# Designing a minibinder for a Halobacteroidaceae metal-binding transcriptional regulator

Target sequence: MFLKKIEVETIRRCGADKTKIRFRTRPSTDISELLPYLNATYPDSIYYAKKPSLELKKDDAVILLESEAIVLNELSNTTQGIKLIDWVKEEINRVYKNKDQIEPDYTSKENLSVPELYKNLPQLNCSECGEVTCLAFATKFVKGEYELEACSPLFTDDYQGIRERLEDYI

Starting binder: SISAAFKKIAKKKSAKEAIALIKEARSFLGGEDDDEPEIVEDENGEYLLSGLASLADKLAMNDEGEQLAAYLIQLYLDLQ

This is the structural model for those sequences.
């Protein structure tokens, strides 16, 4: 069995939706080699080769898989978190067992798309970054014209949850 | 702190230690010792999960309870 244990490190409220829960966990082994195989298995997944990381959606939760971390976001309660830990463990071990029958998919998303970034901005249109709208900021950020810190509202306590989610994508 | 005490208890990973951890978690939330334990009979994993999950949900909503919630859920996973 490739992955023997997933250890729960922290459980906290999601910053973006304080009715939701976030689990941060640690797999007992580095899972990064399996991310392309999981990417091949789940057509709606998003693989970021440079981190590396893979984003999955399952039962309205968002699962981020990294080499040494598994983050479960948007959980309704801790029972859902437990079920998803078991599901992730089983999926990783199944994919490992069947590696020879799976063609890995290395197709990778290198940058956040403008719509994805915009959804994860404060959307205040405050112009503190120098742009008239947050959509204009998002467009230029994807082009590399801004650092994330140029959106100063994003770095306040009111937007900690949104910032956390953005940092998971970047 | 209470987090440090629970780390020590969680390392032992036995049914006796699970009951102790549950008592500490209820005390942290301000519950009465006479509260009906929704817990923890080791024969029925579902009954145990119901008690631990409810307690962990309440702890997760408290900024100082994040680590304790993680310890309770980890303890449940270890006893399965």
């Amino acid at each position: 069995m490739f992955l023997k244990k997933i250890e729960v490190e922290t459980i906290r409220r999601c910053g973006a939706d304080k009715t939701k829960i976030r689990f941060r966990t640690r797999p007992s082994t580095d899972i990064s080699e399996l991310l392309p195989y999981l990417n091949a298995t789940y057509p709606d997944s998003i693989y970021y080769a440079k981190k590396p990381s893979l984003e999955l959606k399952k039962d309205d939760a968002v699962i981020l898989l990294e080499s040494e971390a598994i983050v479960l976001n948007e959980l309704s309660n801790t029972t859902q978190g437990i079920k998803l830990i078991d599901w992730v463990k089983e999926e990783i071990n199944r994919v490992y067992k069947n590696k020879d029958q799976i063609e890995p998919d290395y197709t990778s998303k290198e940058n956040l798309s403008v719509p994805e970034l915009y959804k994860n901005l404060p959307q205040l249109n405050c112009s503190e970054c120098g742009e008239v709208t947050c959509l204009a900021f998002a467009t230029k950020f994807v082009k590399g014209e801004y650092e994330l810190e140029a959106c100063s509202p994003l770095f306040t306590d009111d937007y900690q949850g949104i910032r956390e989610r953005l940092e998971d994508y970047i | 702190s209470i987090s440090a005490a629970f780390k020590k208890i969680a390392k032992k990973k036995s049914a006796k230690e699970a009951i102790a951890l549950i008592k500490e978690a209820r005390s942290f939330l301000g519950g009465e010792d006479d509260d009906e334990p929704e817990i923890v009979e080791d024969e029925n994993g579902e009954y145990l999960l119901s008690g631990l999950a409810s307690l962990a949900d309440k702890l997760a909503m408290n900024d100082e309870g994040e680590q304790l919630a993680a310890y309770l859920i980890q303890l449940y996973l270890d006893l399965q």

All structures and outcomes here are computed, and none has been checked by experiment.

## Methionine in place of Ala70

Could this swap give the binder a tighter hold on the target? No, the predicted hold is looser. The binder's Ala70 rests against target Thr10, and with methionine the model cannot place the binder reliably. A long side chain probably lacks room so close to the target's strand. The starting design remains the current lead.

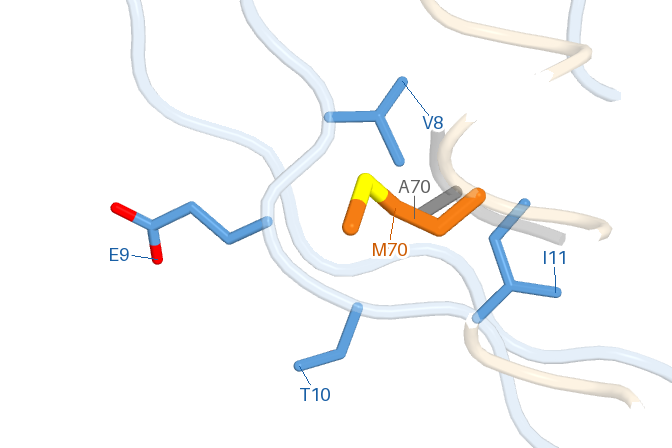
Methionine replaces Ala70 near target Thr10 and Ile11, with the old side chain gray, the new one orange and the target's residues blue. Throughout, dashed lines are the polar contacts of just the one model drawn; the description keeps to bonds found in a majority of the models.

## Phenylalanine in place of Leu49, isoleucine in place of Ala60, arginine in place of Glu66

Are these swaps bad news for binding? Yes, predicted binding suffers badly, and no dependable pose emerges. Leu49 and Ala60 only graze the target, but Glu66 forms a salt bridge with target Arg12. Arginine may turn that attraction into repulsion, though the swaps cannot be judged separately.

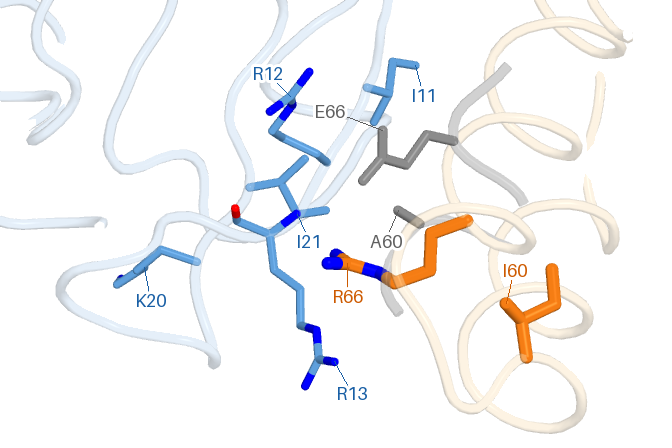
Binder Arg66 and Ile60 are overlaid on the earlier pose, near target Ile11, Arg12 and Arg13.

## Asparagine in place of Asp63, lysine in place of Glu66, glutamate in place of Ala69

Should you prioritize this variant? No, predicted binding falls sharply and the pose becomes uncertain. Asp63 and Glu66 pair with target Arg13 and Arg12, while Ala69 touches target Ile11. Losing those charge pairs and putting an acid beside a hydrophobic residue could both contribute.

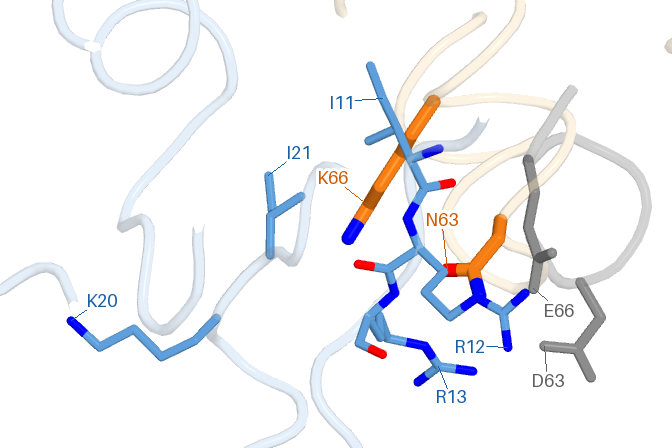
Binder Lys66 and Asn63 are overlaid on the earlier pose, near target Arg12 and Arg13.

## Methionine in place of Leu49

Does this swap raise, lower or preserve binding? It raises predicted binding, and the variant becomes the current lead. Leu49 brushes target Thr79 and Ile82, whereas Met49 makes no lasting contact. Elsewhere, binder Ala60 settles against target Ile21 and binder Gln74 stops packing on target Glu7. The benefit seems indirect, perhaps a small adjustment in how the helices sit.

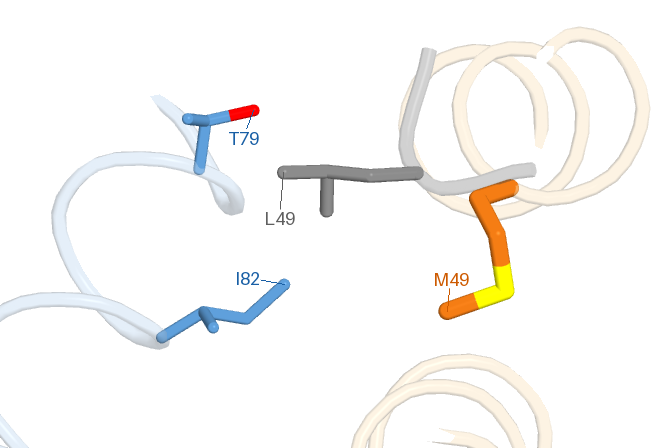
Methionine replaces Leu49 near target Thr79 and Ile82.

## Methionine in place of Phe6, glutamine in place of both Met61 and Glu66

Plainly, does this combination help or harm? It harms predicted binding, so the current lead stands. Position 6 stays off the interface, and Gln66 packs on target Ile11 and Arg12 as glutamate does. Gln61 keeps methionine's contact with target Arg13 but loses Ile21. The salt bridge from binder Asp63 to target Arg13 also disappears, which may contribute.

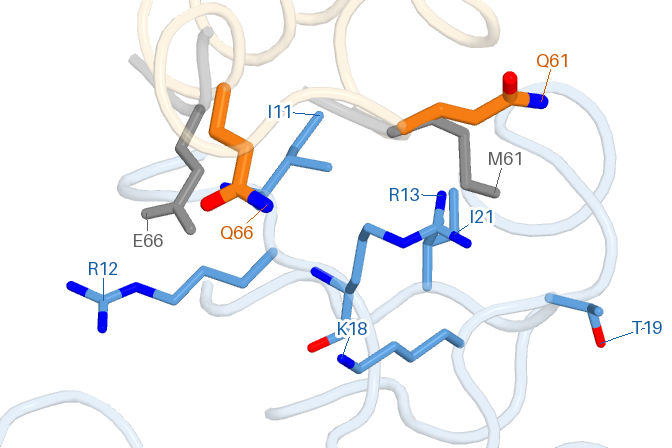
Binder Gln66 and Gln61 appear with target Ile11, Arg12, Arg13 and Ile21.

## Valine in place of Ala56, arginine in place of Gln74, tryptophan in place of Tyr76

Could these swaps tighten the hold? No, the modelled hold is far looser, with no trustworthy pose. In the current lead, Ala56 packs on target Thr78, Tyr76 packs on target Ile82, and Gln74 hydrogen-bonds to the backbone of target Val8. Every replacement is larger, so crowding is plausible.

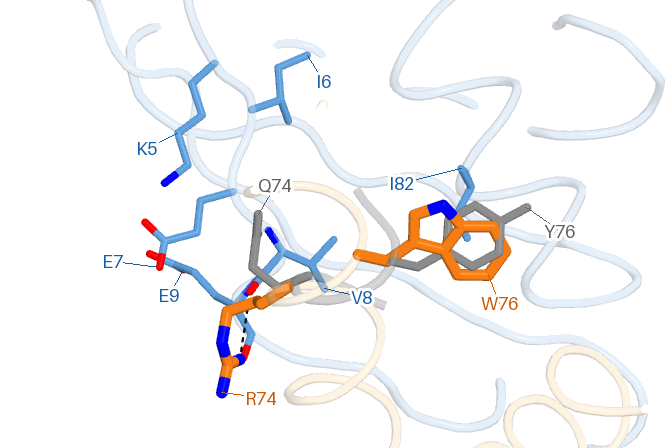
Binder Arg74 and Trp76 appear with target Glu7, Val8 and Ile82.

## Serine in place of Gln67

Is this swap bad news for binding? Yes, predicted binding drops steeply, and the binder's placement becomes unreliable. Gln67 hydrogen-bonds to the backbone of target Glu9. Serine can also form hydrogen bonds, but is probably too short to reach this one.

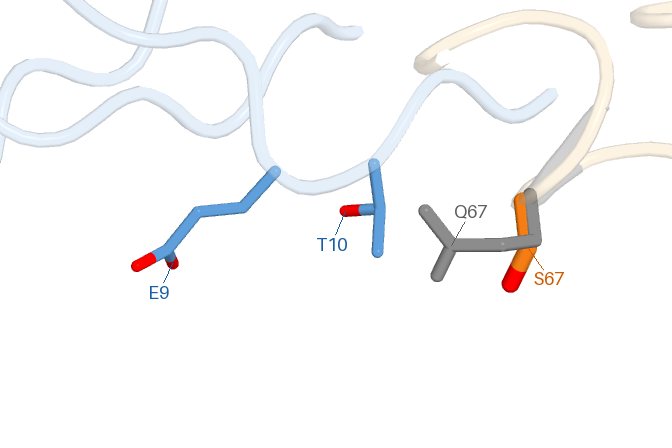
Serine replaces Gln67 near target Glu9 and Thr10.

## Lysine in place of Ser54, glutamate in place of Asp63, phenylalanine in place of Tyr76

Is this a variant to prioritize? No, computed binding is much weaker, without a convincing pose. Ser54 has no regular target partner. Glutamate keeps the charge that pairs Asp63 with target Arg13, and phenylalanine keeps the ring that Tyr76 lays against target Ile82. Exact geometry may matter, or the added lysine may be responsible.

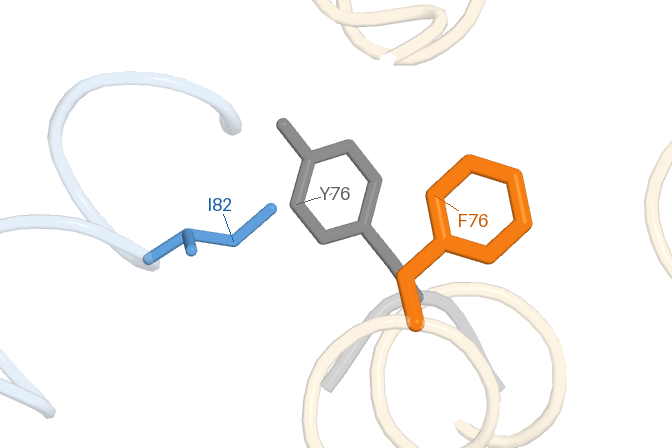
Phenylalanine replaces Tyr76 near target Ile82.

## Arginine in place of Ala60, alanine in place of Asp63, tyrosine in place of Gln80

Do these swaps raise, lower or preserve binding? They lower predicted binding greatly, leaving the pose unresolved. Ala60 sits against target Ile21, and Gln80 skims target Ile82 and Asp86. Adding a positive charge near target Arg13 while removing its partner, Asp63, is a plausible cause.

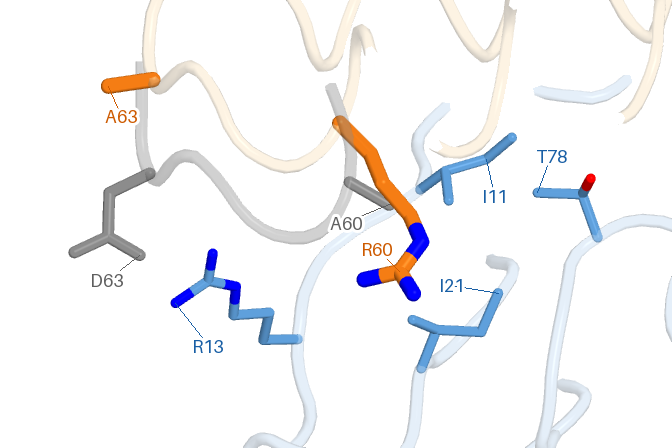
Binder Arg60 and Ala63 appear with target Ile11, Arg13 and Ile21.

## Tyrosine in place of Asp63, arginine in place of both Glu66 and Gln74

Does this set help or harm? It harms predicted binding severely, and the model finds no reliable placement. The swaps remove both acids facing target Arg12 and Arg13, along with the glutamine that bonds to target Val8. Charge repulsion may again be involved.

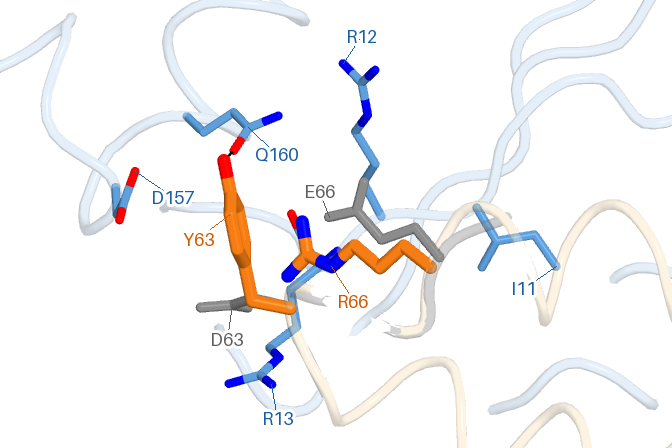
Binder Arg66 and Tyr63 appear with target Arg12, Arg13, Asp157 and Gln160.

## Tyrosine in place of Ala56, glutamate in place of Ala60, valine in place of Ala69

Could this variant hold the target more tightly? No, the predicted hold is much looser. Ala56 packs only on target Thr78, while Tyr56 also reaches Ile11, Arg13 and Ile21. But the binder shifts: Glu60 loses target Ile21, Val69 only brushes target Ile11, and binder Asp57 loses its hydrogen bonds to target Thr78. The new contacts apparently cannot make up for the old.

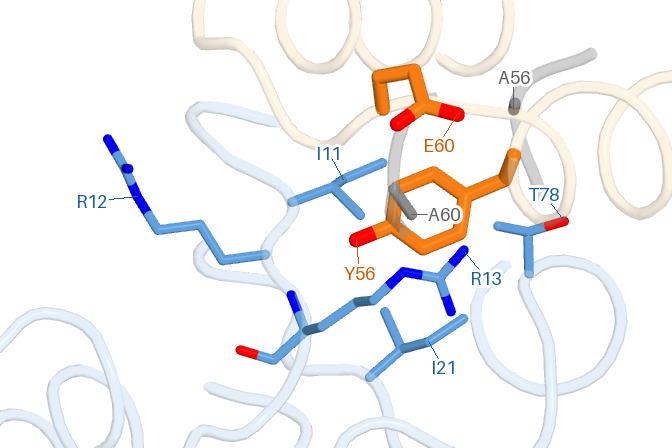
Binder Tyr56 and Glu60 appear with target Ile11, Arg13, Ile21 and Thr78.

## Threonine in place of Ala53, glutamine in place of both Met61 and Glu66

Is this combination bad news for binding? No, it is good news: predicted binding rises, and this becomes the current lead. Thr53 keeps alanine's backbone hydrogen bond to target Thr78. Gln61 eases away from target Arg13 and Ile21, while Gln66 still packs on target Ile11 and Arg12. Binder Gln80 gains a hydrogen bond to target Asp86.

The same glutamines fared worse alongside Met6, so the difference lies in adding Thr53, keeping Phe6, or both.

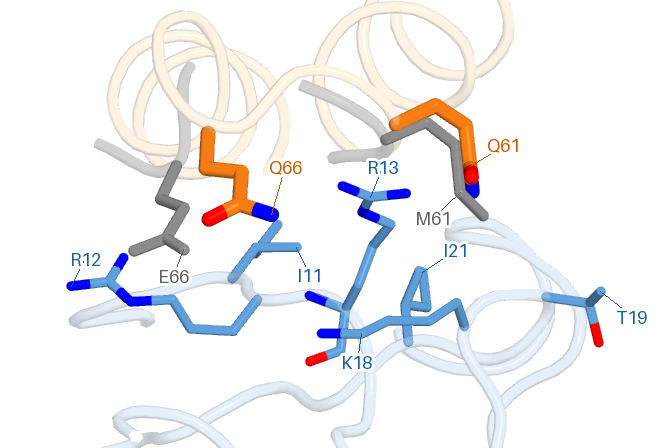
Binder Gln66 and Gln61 appear with target Ile11, Arg12, Arg13 and Lys18.

## Glycine in place of Ala56, glutamate in place of Asp57, methionine in place of Gln66

Should this variant get priority? No, predicted binding falls a long way. Glu57 keeps aspartate's hydrogen bonds to target Thr78, but packing there fades at both 56 and 57, and binder Thr53 loses its bond. Met66 trades target Arg12 for Arg13. A poorer fit around Thr78 may be the cause, and glycine can also destabilize a helix.

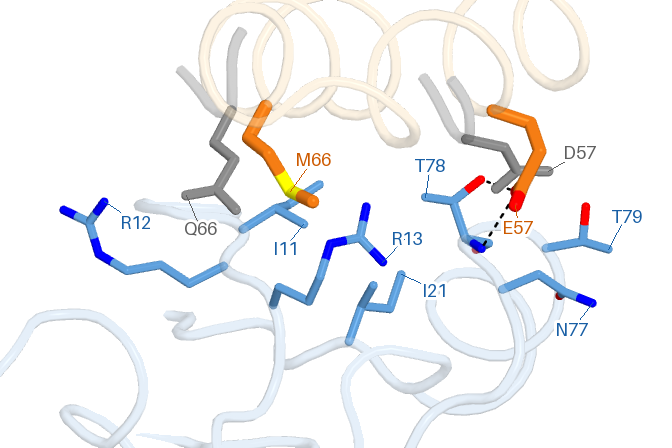
Binder Glu57 and Met66 appear with target Ile11, Arg13, Asn77 and Thr78.

## Lysine in place of Ala15, lysine in place of Arg26, isoleucine in place of Ala60

Do these swaps raise, lower or preserve binding? They roughly preserve predicted binding, and the current lead is unchanged. Positions 15 and 26 stay off the interface. Where Ala60 makes only glancing contact, Ile60 packs on target Ile11 and Ile21 and forms a backbone hydrogen bond to Arg13. Isoleucine seems to fit, without any net gain for this variant.

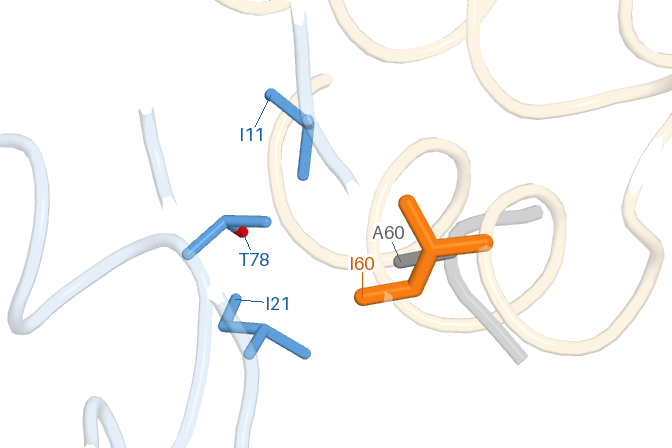
Isoleucine replaces Ala60 near target Ile11, Ile21 and Thr78.

## Alanine in place of Glu17, valine in place of Ile19, lysine in place of Tyr47

Do these swaps help or harm? They help predicted binding, making this variant the current lead. None of these positions steadily touches the target, before or after. Target Ile11 regains binder Ala69 and loses Gln66, and binder Lys13 moves near the like-charged target Lys5. These contacts do not explain the gain, which may arise within the binder's fold.

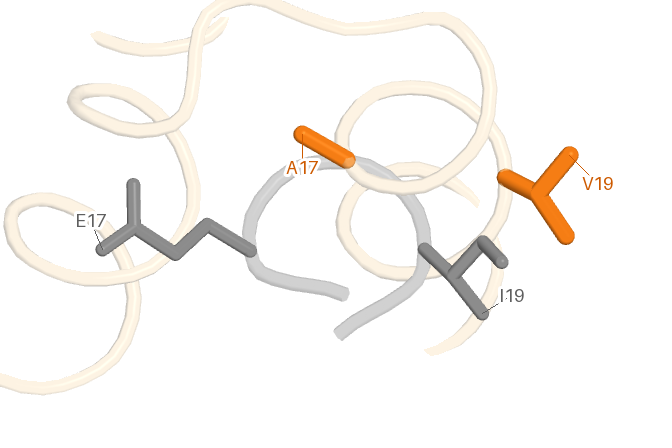
Binder Ala17 and Val19 are shown with the old binder overlaid on the new pose and no target residue close enough to draw.

## Proline in place of Gly31, lysine in place of Ser50, isoleucine in place of Leu68

Could these swaps give a tighter hold? No, the expected hold is far looser. Neither old nor new residues make sustained target contact, yet binder Leu77 loses target Ile85 and binder Gln80 loses its bond to target Asp86. A stiffer loop or altered helix packing might pass the disturbance to the interface.

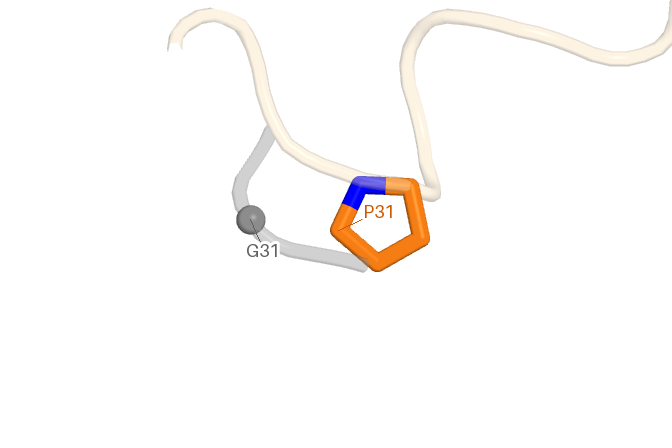
Proline replaces Gly31, with the old binder overlaid on the new pose and no target residue close enough to draw.

## The resulting binder

The best design carries Ala17, Val19, Lys47, Met49, Thr53, Gln61 and Gln66. It is predicted to bind far better than the start, with a confidently modelled interface.

Final binder: SISAAFKKIAKKKSAKAAVALIKEARSFLGGEDDDEPEIVEDENGEKLMSGLTSLADKLAQNDEGQQLAAYLIQLYLDLQ

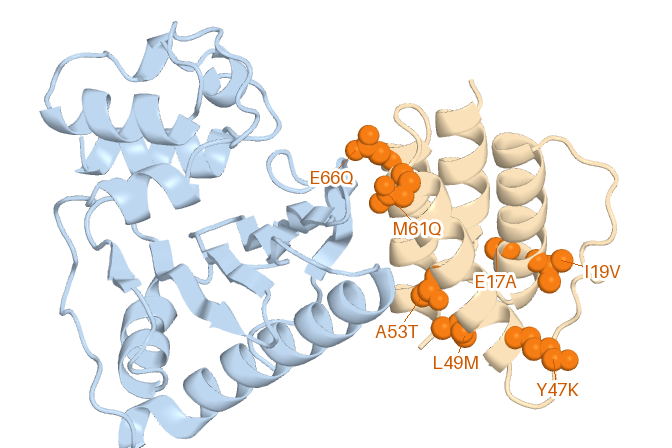
The whole complex shows the target in pale blue, the binder in pale orange and the changed side chains as orange spheres.

## What this target wants from a binder

Along the target's strand, the predictions favor glutamines at binder positions 67 and 74, which reach the backbone of Glu9 and Val8, with small alanines at 69 and 70 against Thr10 and Ile11. Around target Thr78, they favor Thr53, Ala56 and Asp57 for close packing and hydrogen bonds. Binder Ile73, Tyr76 and Leu77 cover a hydrophobic patch formed by target Ile11, Phe23, Ile82 and Ile85. At the edge, binder Asp78 pairs with target Lys5, and Gln80 with target Asp86.

Facing target Arg12 and Arg13, the predictions favor aspartate at 63 and accept glutamine at 61 and 66. They argue against serine at 67 and methionine at 70, each tested alone. Positive charge at 60 or 66, and any replacement of Ala56 or Asp63, also look unfavorable, though these appear only in combinations. Swaps away from the interface move predicted binding in both directions, so they deserve care too.